The surface covered here is a stretch of helix with its neighbouring loops and the edge of a strand. It is mixed ground: two acidic residues at one end, a greasy patch flanked by threonines in the middle, and a basic residue beyond them. It belongs to vacuolar proton pump subunit F from Nosema bombycis, and the binder is an antibody Fv, a paired VH and VL. Every structure and every binding outcome described below is computed, not measured.

Binder residues carry the prefix H: (heavy chain) or L: (light chain), and target residues have none. Numbering runs sequentially along each chain shown.

Target sequence: MPNKTQIGIIGDEDTLNGFMIAGIPHGPNLVQVSPSTHEDDLKTIFSTLVRMKGLSILLVSDFVSKKIKEEIEKHNSKELPFVFVIPSRNEGQKDEE
Starting design: VH: QVQLQESGPGLVAPSQSLSITCTVSGFSLTDYNVNWVRQPPGKGLEWLGMITDSGSTSYNSALKSRLSISKDNSKSQVFLKMNSLHTDDTARYYCARSEDAHFDYWGQGTTLTVSS VL: DIVLTQSPASLSASVGETVTITCRASGNIGLLLAWYQQKQGKSPQLLVYSVTELADGVPSRFSGSGSGTQYSLKINSLQPEDFGSYYCQHLTRKIFTFGGGTKLEIK

Predicted starting complex, target first:
């Protein structure tokens, strides 16, 4: 069977840890970023993951989606993976910085 | 079949300018980025710069003041210009294709010798 | 700019051995790391991209791994055609950076 059912994630460490505890295996499909990660890098990470074979769903933390909103919107009108925005587990704490 | 081929002058005197052409086939320059990478004899790889599918450029910060990359999409050609050459610029110069964050196809390279 | 430091700078090994080459980054990097093989007198060739993904046609005896600041290329059961130089490479803020290289020689 093709590997077309994998889930990708772009998010902070706590978010990734939560999904790994829930049973999502660690791998290149789980990309840790932070609020200080540069927008150009977020865009490249996003484009790399949406082209990764076997990915059907890509989850993007809220703080990431705000920086790459246009890229997400352009992608969601075209093809798999379906991209969903998720809340950050530590969003309130990061805003205090 | 994706191919990239470099052509250049071979030998250039110090203080002059270098022009190298990368001719590509099997893909469109409007769909992929092209990068320039050089390798001095017996040394490692050094990235010089990139021109994107849309025509934007980025350059190695140490060499930025001497570099210019341009392209002609209709001729499938990418051009590297480097000014104020010195002997340390002696190297094999490669062009390489990228889409995201890695170089999937490379040319065979062309050797530049900077010598009086 | 991220600096990539490869180790060892050179390595001798016998056919059939397993070797590991490391690439250390001066700051955290993530997905955007690749490995290249360059045989004597030839152009570099992509081996691994996105940390763990084998490029088309690359034998399964090659594998990449790592996270944070530490990344590795492992070659199981070395073959005569595996000797040459190996480079890691990263992209950040539209700037590509190569490691210094590791020369693999067969005893």
């Amino acid at each position: 069977m093709p590997n077309k059912t994998q889930i990708g994630i772009i998010g902070d460490e706590d978010t990734l840890n939560g999904f790994m505890i829930a049973g999502i295996p660690h791998g290149p499909n789980l990309v840790q970023v932070s609020p200080s990660t540069h927008e150009d890098d977020l865009k490249t990470i996003f484009s790399t993951l949406v082209r990764m074979k076997g990915l059907s769903i890509l989850l993007v933390s809220d703080f990431v989606s705000k920086k790459i909103k246009e890229e997400i919107e352009k992608h969601n009108s075209k093809e798999l993976p379906f991209v969903f925005v998720i809340p950050s587990r530590n969003e309130g704490q990061k805003d205090e910085e | 079949q994706v191919q990239l081929q470099e052509s250049g002058p071979g030998l250039v005197a110090p203080s002059q300018s270098l022009s190298i052409t990368c001719t590509v086939s099997g893909f469109s320059l409007t769909d992929y980025n092209v990068n320039w990478v050089r390798q001095p004899p017996g040394k490692g790889l050094e990235w010089l710069g990139m021109i994107t599918d849309s025509g934007s450029t980025s350059y190695n910060s140490a060499l930025k003041s001497r570099l210019s990359i341009s392209k002609d999409n209709s001729k499938s050609q990418v051009f590297l210009k480097m000014n104020s050459l010195h002997t340390d610029d002696t190297a094999r110069y490669y062009c390489a294709r990228s889409e995201d964050a890695h170089f999937d196809y490379w040319g065979q390279g062309t050797t530049l010798t900077v010598s009086s | 700019d991220i600096v990539l430091t490869q180790s060892p700078a050179s390595l001798s090994a016998s056919v059939g051995e397993t070797v590991t080459i490391t690439c250390r980054a001066s700051g955290n990097i993530g997905l955007l790391l690749a490995w290249y093989q360059q045989k004597q007198g030839k152009s570099p060739q992509l081996l691994v991209y996105s940390v763990t993904e084998l490029a088309d046609g690359v034998p399964s005896r090659f594998s990449g791994s790592g996270s944070g600041t530490q990344y590795s290329l492992k070659i199981n059961s070395l073959q005569p055609e595996d000797f040459g130089s190996y480079y890691c490479q990263h992209l950040t803020r539209k700037i590509f950076t190569f490691g210094g290289g590791t020369k693999l020689e067969i005893k």

In the starting model the heavy chain addresses the basic end: H:Glu99 and H:Asp100, both in CDR-H3, form salt bridges with target Arg51, and H:Asp100 also hydrogen-bonds to Ser47. The light chain covers the rest. L:Leu31 in CDR-L1 packs against Pro28, Val31, Ile45, Thr48 and Leu49, and L:Leu32 against Thr44 and Ile45. In CDR-L3, L:Thr92 hydrogen-bonds to Asp41, L:Arg93 packs on His38 while its backbone bonds to Asp41, and L:Lys94 lies against Asp40.

The first variant carries one CDR-L1 edit, L:G30N. It outperforms the starting design in silico and becomes the best design so far. Gly30 has no steady contact with the target; Asn30 packs on Val31, and its side chain hydrogen-bonds to the backbone of Gln32. L:Val51 also comes to rest on Pro28. The likely reason is that asparagine offers a polar side chain where glycine has none.

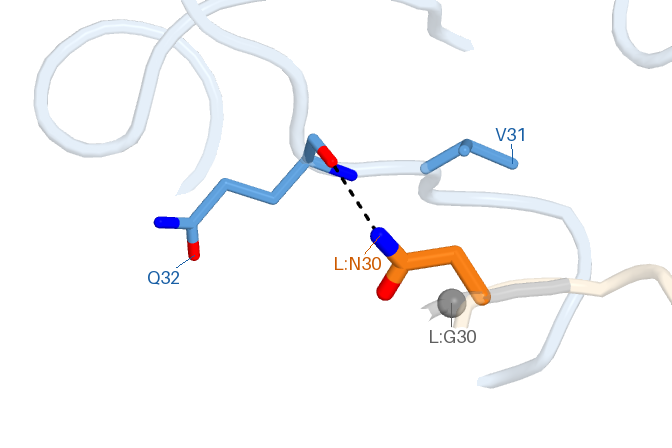
L:G30N beside target residues Val31 and Gln32, with the old side chain in gray, the new one in orange and the target in blue. Each close-up shows one of several predicted models, with close polar atoms joined by dashes; the text goes by what most predictions agree on, which may be fewer bonds.

Next come four edits together, H:E99L/H:D100G/L:L32I/L:R93N. The variant is predicted to bind far worse, so the best design so far stands. Before the change, the two heavy-chain acids pair with Arg51, L:Leu32 packs on Thr44, Ile45 and Thr48, and L:Arg93 sits on His38. Afterwards the model no longer places these residues with confidence, so no new contacts can be read. Removing both acids facing Arg51 probably hurts, but the edits cannot be separated.

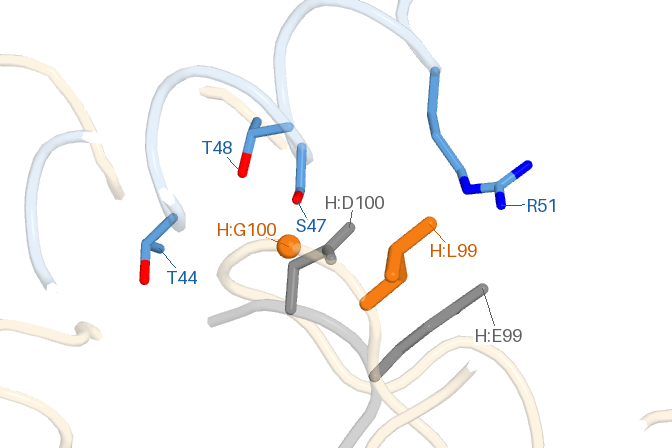
H:D100G and H:E99L near target residues Thr44, Ser47, Thr48 and Arg51.

H:D100S is a single edit at the tip of CDR-H3. Its predicted effect is strongly negative, and it is not kept. Asp100 bonds to and packs on Ser47 and forms a salt bridge with Arg51; Ser100 only grazes Ser47 and Thr48. L:Asn30 also loses its bond to the Gln32 backbone, and L:Leu31 its packing on Val31 and Ile45. Serine is polar but uncharged, so the lost attraction to Arg51 is the plausible cause.

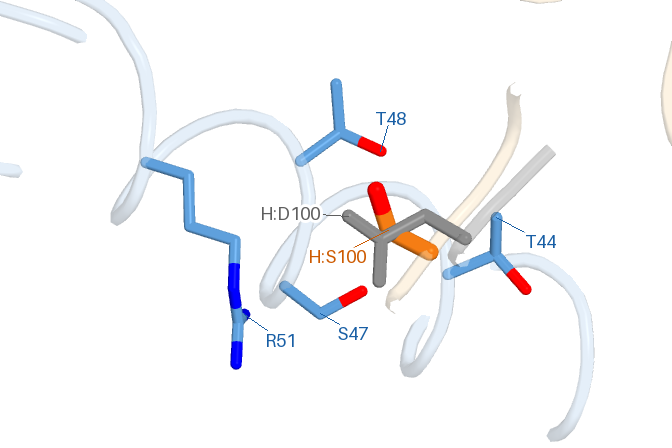
H:D100S near target residues Thr44, Ser47, Thr48 and Arg51.

The next variant combines H:E99W/L:N30L/L:V51L/L:T92K. It underperforms by a wide margin in silico, leaving the best design so far unchanged. Trp99 still packs on Arg51 and gains a hydrogen bond to Ser47, but it has no charge to offer the arginine. H:Asp100 shifts its bonding to Thr48 and loses its own salt bridge. Leu30 moves onto Ile45, Leu51 has no steady contact where Val51 had Pro28, and Lys92 merely brushes Asp41, to which Thr92 had bonded. Weaker pairing with Arg51 may be part of the trouble, though no single edit can be blamed.

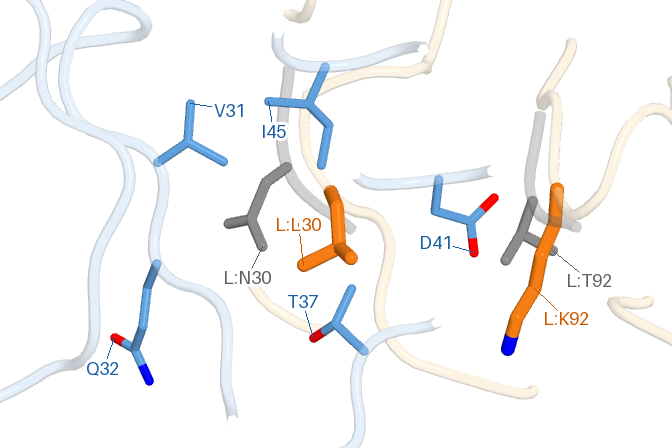
L:N30L and L:T92K near target residues Val31, Gln32, Thr37, Asp41 and Ile45.

H:S54D/L:S50N/L:E53D/L:T92R changes one residue in CDR-H2, two in CDR-L2 and one in CDR-L3. The predicted effect is positive, and all four edits are carried forward. The contacts do not explain it. H:54 and L:53 have no steady target contact before or after, and L:50 touches Pro28, Thr48 and Met52 only lightly in both versions. Arg92 even gives up the hydrogen bond that Thr92 made to Asp41, keeping a light touch. A positive charge near that aspartate could compensate, but the credit belongs to the set.

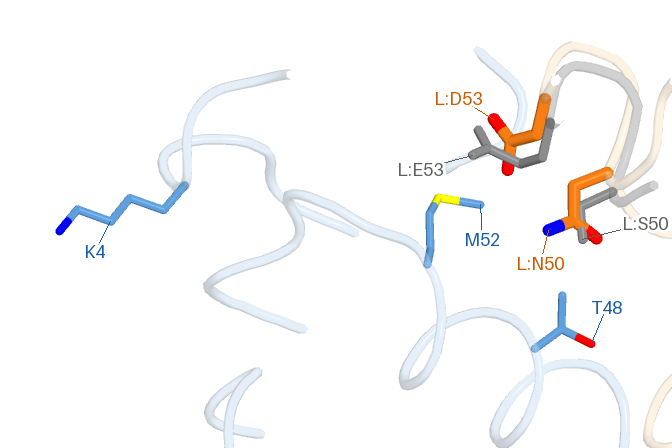
L:S50N and L:E53D near target residues Lys4, Thr48 and Met52.

L:L33F enlarges a CDR-L1 side chain that has no steady contact with the target. This variant is predicted to bind better and becomes the best design so far. Phe33 does not reach the target either; the one recorded gain is next door, where L:Asn30 now packs on Ile45. Any benefit is therefore presumably indirect, perhaps through the bulkier ring's effect on the loop.

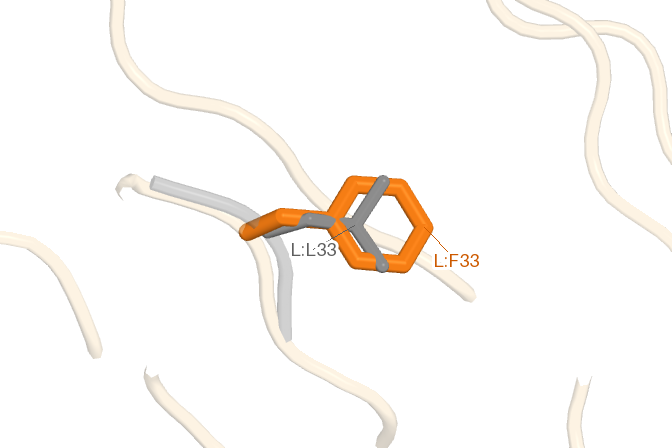
L:L33F, with no target residue close enough to be drawn.

L:N50S/L:R92G/L:R93N/L:K94N trims one CDR-L2 residue and three in CDR-L3. The result is far worse in prediction, and nothing is kept. Ser50 loses the packing on Met52 that Asn50 has in the current best, and L:Thr52 lets go of Pro28. Asn93 keeps the backbone bond to Asp41 but not the packing on His38. Asn94 still packs on Asp40 and adds a hydrogen bond to it. That gain does not rescue the variant, possibly because three positive charges disappear beside two target acids.

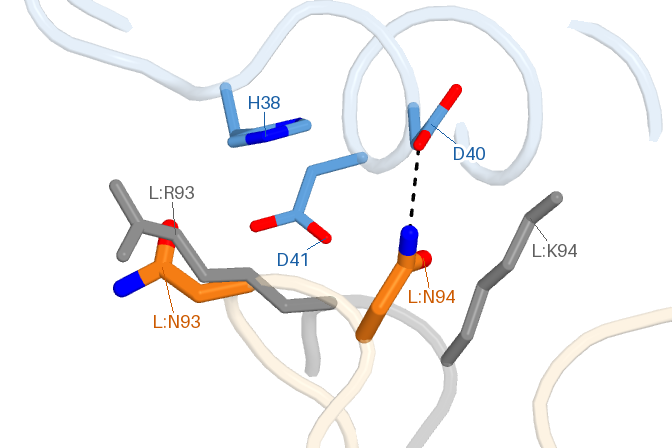
L:R93N and L:K94N near target residues His38, Asp40 and Asp41.

L:N30R puts a long, charged side chain at the CDR-L1 position already edited once. The prediction barely moves, and the best design so far keeps its asparagine. Asn30 packs on Ile45, whereas Arg30 packs on Val31, and L:Leu31 loses its own contact with Ile45. One contact seems to be traded for another, which would fit a neutral result.

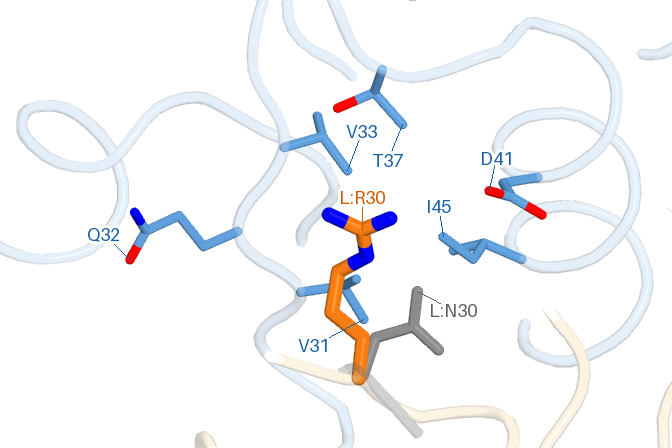
L:N30R near target residues Val31, Gln32, Val33, Thr37, Asp41 and Ile45.

L:K94R swaps one basic residue for another in CDR-L3. In silico it performs about as well as the best design so far, which is left as it is. Lys94 and Arg94 both pack on Asp40, and the neighbouring L:Arg93 gains a hydrogen bond to His38. Since both side chains are positive, either should suit an acidic partner.

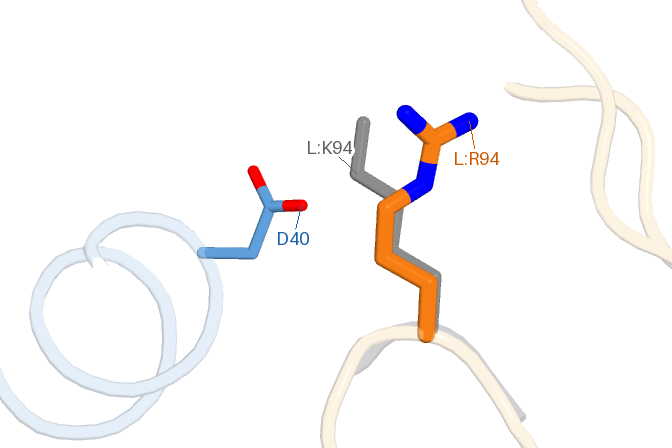
L:K94R beside target residue Asp40.

L:N50L tests a greasy side chain in CDR-L2 by itself. It is predicted to bind far worse and is dropped. Asn50 packs on Met52; Leu50 turns to Thr48 instead, while L:Leu31 loses Thr48 and L:Val51 loses Pro28. The spot appears to prefer a polar residue, perhaps because a bulkier, greasy one disturbs its neighbours.

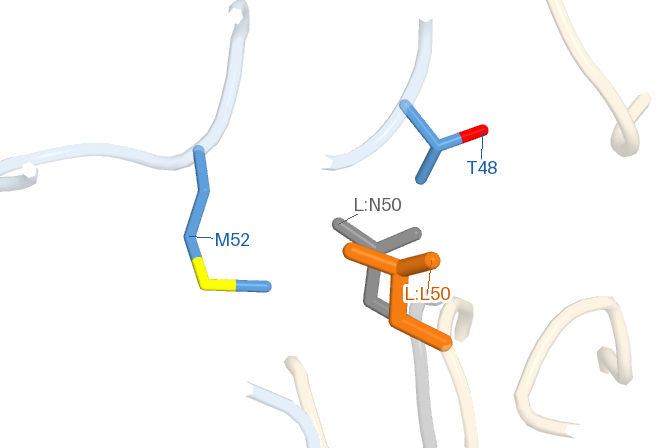
L:N50L near target residues Thr48 and Met52.

L:L32N makes the opposite swap, greasy to polar, in CDR-L1. The predicted effect is strongly negative, so Leu32 stays. Leu32 packs on Thr44, Ile45 and Thr48, but Asn32 only skims all three, and L:Leu31 comes away from Ile45 as well. A polar amide is probably a poor substitute for leucine against this partly greasy patch.

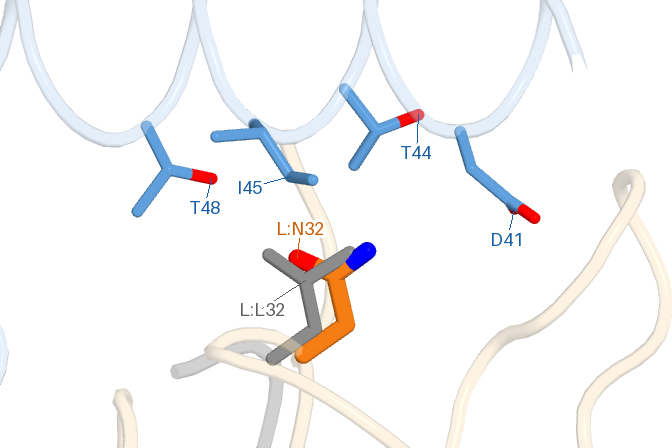
L:L32N near target residues Asp41, Thr44, Ile45 and Thr48.

H:E99D/L:L32F/L:N50V/L:D53W spreads four edits over both chains. The variant falls far short of the best design so far in prediction and is set aside. In that design H:Glu99 now touches Arg51 only lightly, and L:Asp53 does the same with Met52, while Leu32 and Asn50 pack firmly. None of the four replacements is placed confidently, so the contacts cannot say which edit matters. Fitting a larger ring in place of Leu32 is one possible difficulty.

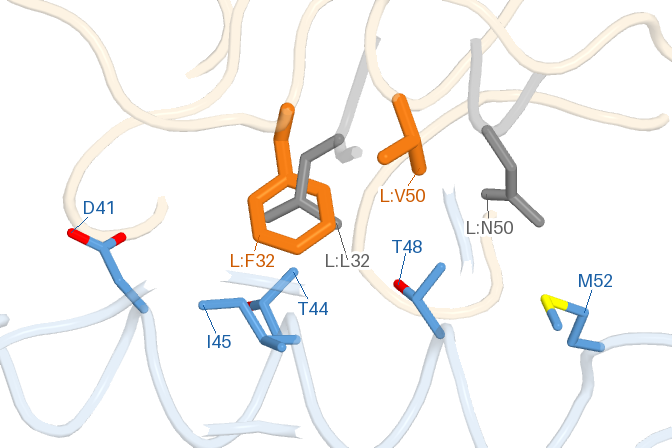
L:L32F and L:N50V near target residues Asp41, Thr44, Ile45, Thr48 and Met52.

H:D100H/L:N50I/L:T52I/L:R93I is another mixed set. It underperforms heavily in silico, and the best design so far remains. His100 still packs on Ser47 but loses the hydrogen bond there and all contact with Arg51. The light chain, by contrast, gains: Ile50 reaches Thr48 and Met52, Ile52 adds Met52 to Pro28, and L:Asp53 and L:Leu54 bond to Lys53. Ile93 even keeps the His38 packing and the backbone bond to Asp41, though L:Leu31 loses Pro28. The missing negative charge opposite Arg51 may outweigh these gains, but the edits arrive together.

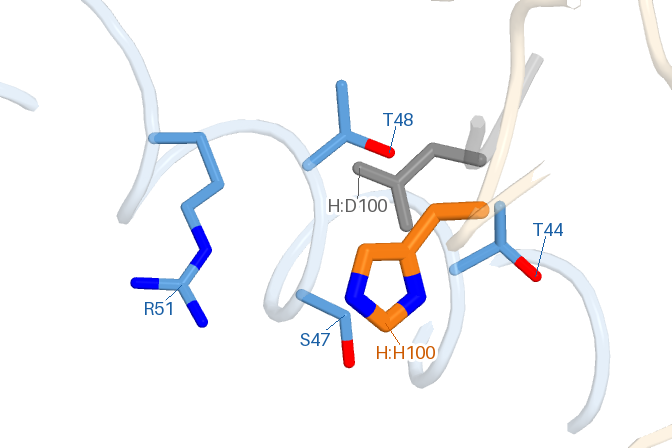
H:D100H near target residues Thr44, Ser47, Thr48 and Arg51.

H:D54S/L:N30G/L:N50S/L:R92T returns four positions to their starting residues. It is predicted to bind far worse than the best design so far, so the edited residues stay. Gly30 loses the packing on Ile45, and Ser50 drops from packing on Met52 to a light touch. Thr92 recovers its hydrogen bond to Asp41, and H:54 has no steady contact either way. Lost side-chain contact at L:30 and L:50 is a reasonable suspect, not a proven one.

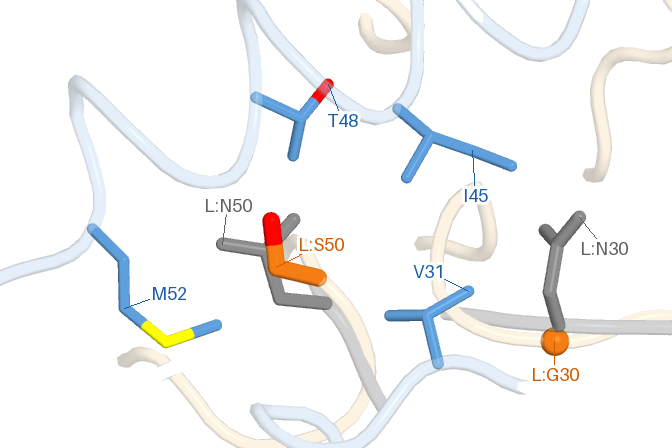
L:N50S and L:N30G near target residues Val31, Ile45, Thr48 and Met52.

H:D100T/L:L31M/L:V51W/L:K94Y again touches both chains. The predicted effect is strongly negative, and none of it is adopted. Thr100 packs on Ser47, Thr48 and Arg51 and bonds to Thr48, yet has no salt bridge. Met31 keeps most of Leu31's contacts but loses Ile45. Trp51 spreads over His26, Gly27 and Pro28, while L:Asn50 and L:Thr52 lose their packing; Tyr94 stays on Asp40 without lysine's charge. Lost charge at both ends of the site may contribute, though the set does not isolate it.

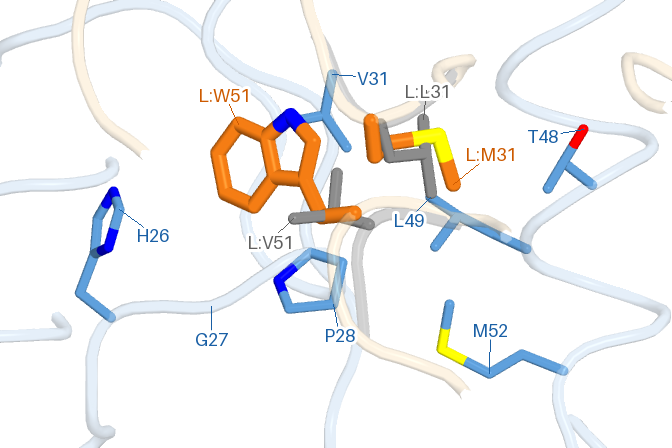
L:L31M and L:V51W near target residues His26, Gly27, Pro28, Val31, Thr48, Leu49 and Met52.

L:L32F/L:Y49D/L:D56Q/L:K94G alters four light-chain positions, Tyr49 being in the framework. In silico the variant does far worse, and the best design so far is retained. Leu32 and Lys94 pack on the target beforehand, while Tyr49 and Asp56 only brush Lys53. Afterwards none of the four is confidently placed. Losing lysine's charge near Asp40 may matter, but the contacts cannot settle the cause.

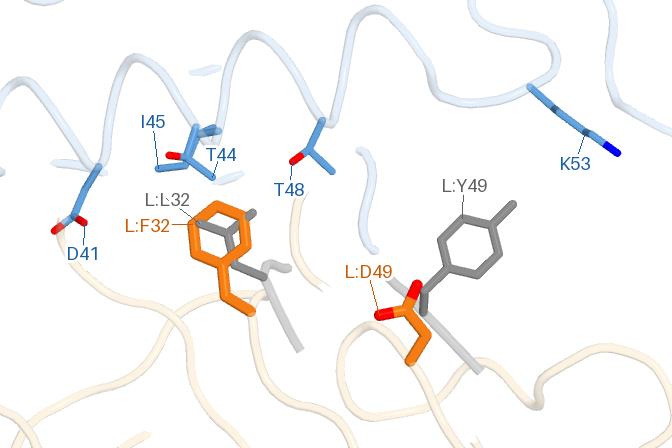
L:L32F and L:Y49D near target residues Asp41, Thr44, Ile45, Thr48 and Lys53.

L:Y49L changes the same framework residue alone. It makes no clear difference to predicted binding, and Tyr49 is kept. The tyrosine touches Lys53 only lightly and Leu49 has no steady contact, so there is probably little to lose.

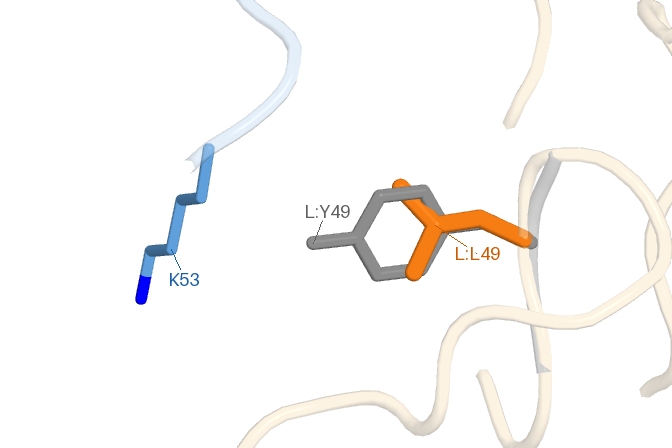
L:Y49L beside target residue Lys53.

The overall best is the design that gained L:L33F, and it also carries H:S54D, L:G30N, L:S50N, L:E53D and L:T92R. It is predicted to bind far better than the starting design, through a confidently modelled interface.

Final design: VH: QVQLQESGPGLVAPSQSLSITCTVSGFSLTDYNVNWVRQPPGKGLEWLGMITDDGSTSYNSALKSRLSISKDNSKSQVFLKMNSLHTDDTARYYCARSEDAHFDYWGQGTTLTVSS VL: DIVLTQSPASLSASVGETVTITCRASGNINLLFAWYQQKQGKSPQLLVYNVTDLADGVPSRFSGSGSGTQYSLKINSLQPEDFGSYYCQHLRRKIFTFGGGTKLEIK

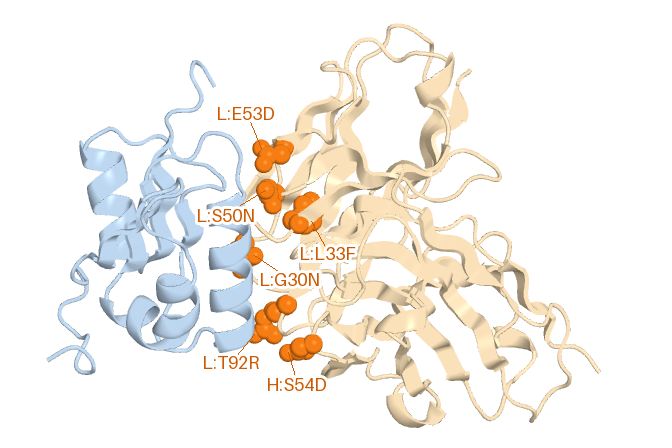
The whole final complex, with the target in pale blue, the binder in pale orange and the side chains that differ from the start as orange spheres.

For this target, the predictions favor a negative charge at H:100, facing Arg51 and Ser47. Serine alone is far worse there, and glycine, histidine and threonine all appear in failing sets. H:Glu99 looks less critical, since its contact is already light in the best design.

They also favor leucine at L:32 against Thr44, Ile45 and Thr48. Asparagine clearly does not suit, while isoleucine and phenylalanine fail only in company. L:Leu31 covers the greasy centre, though its one replacement, methionine, is never tested alone.

At L:30 a side chain that reaches the target is better than glycine, and asparagine and arginine look equivalent. At L:50 a polar residue is favored: leucine alone is far worse, and valine and isoleucine also sit in failing sets. Beside Asp40 and Asp41, basic residues at L:93 and L:94 fit the charge. Lysine and arginine are interchangeable at L:94, but the harm from neutral residues is only suggested by combined edits.

What to avoid, then, is giving up the acid at H:100, putting a polar residue at L:32 or placing a greasy one at L:50. Extra contacts elsewhere do not reliably make up for such losses. The gain from L:L33F is a reminder that a residue away from the target can matter too, for reasons the contacts leave open.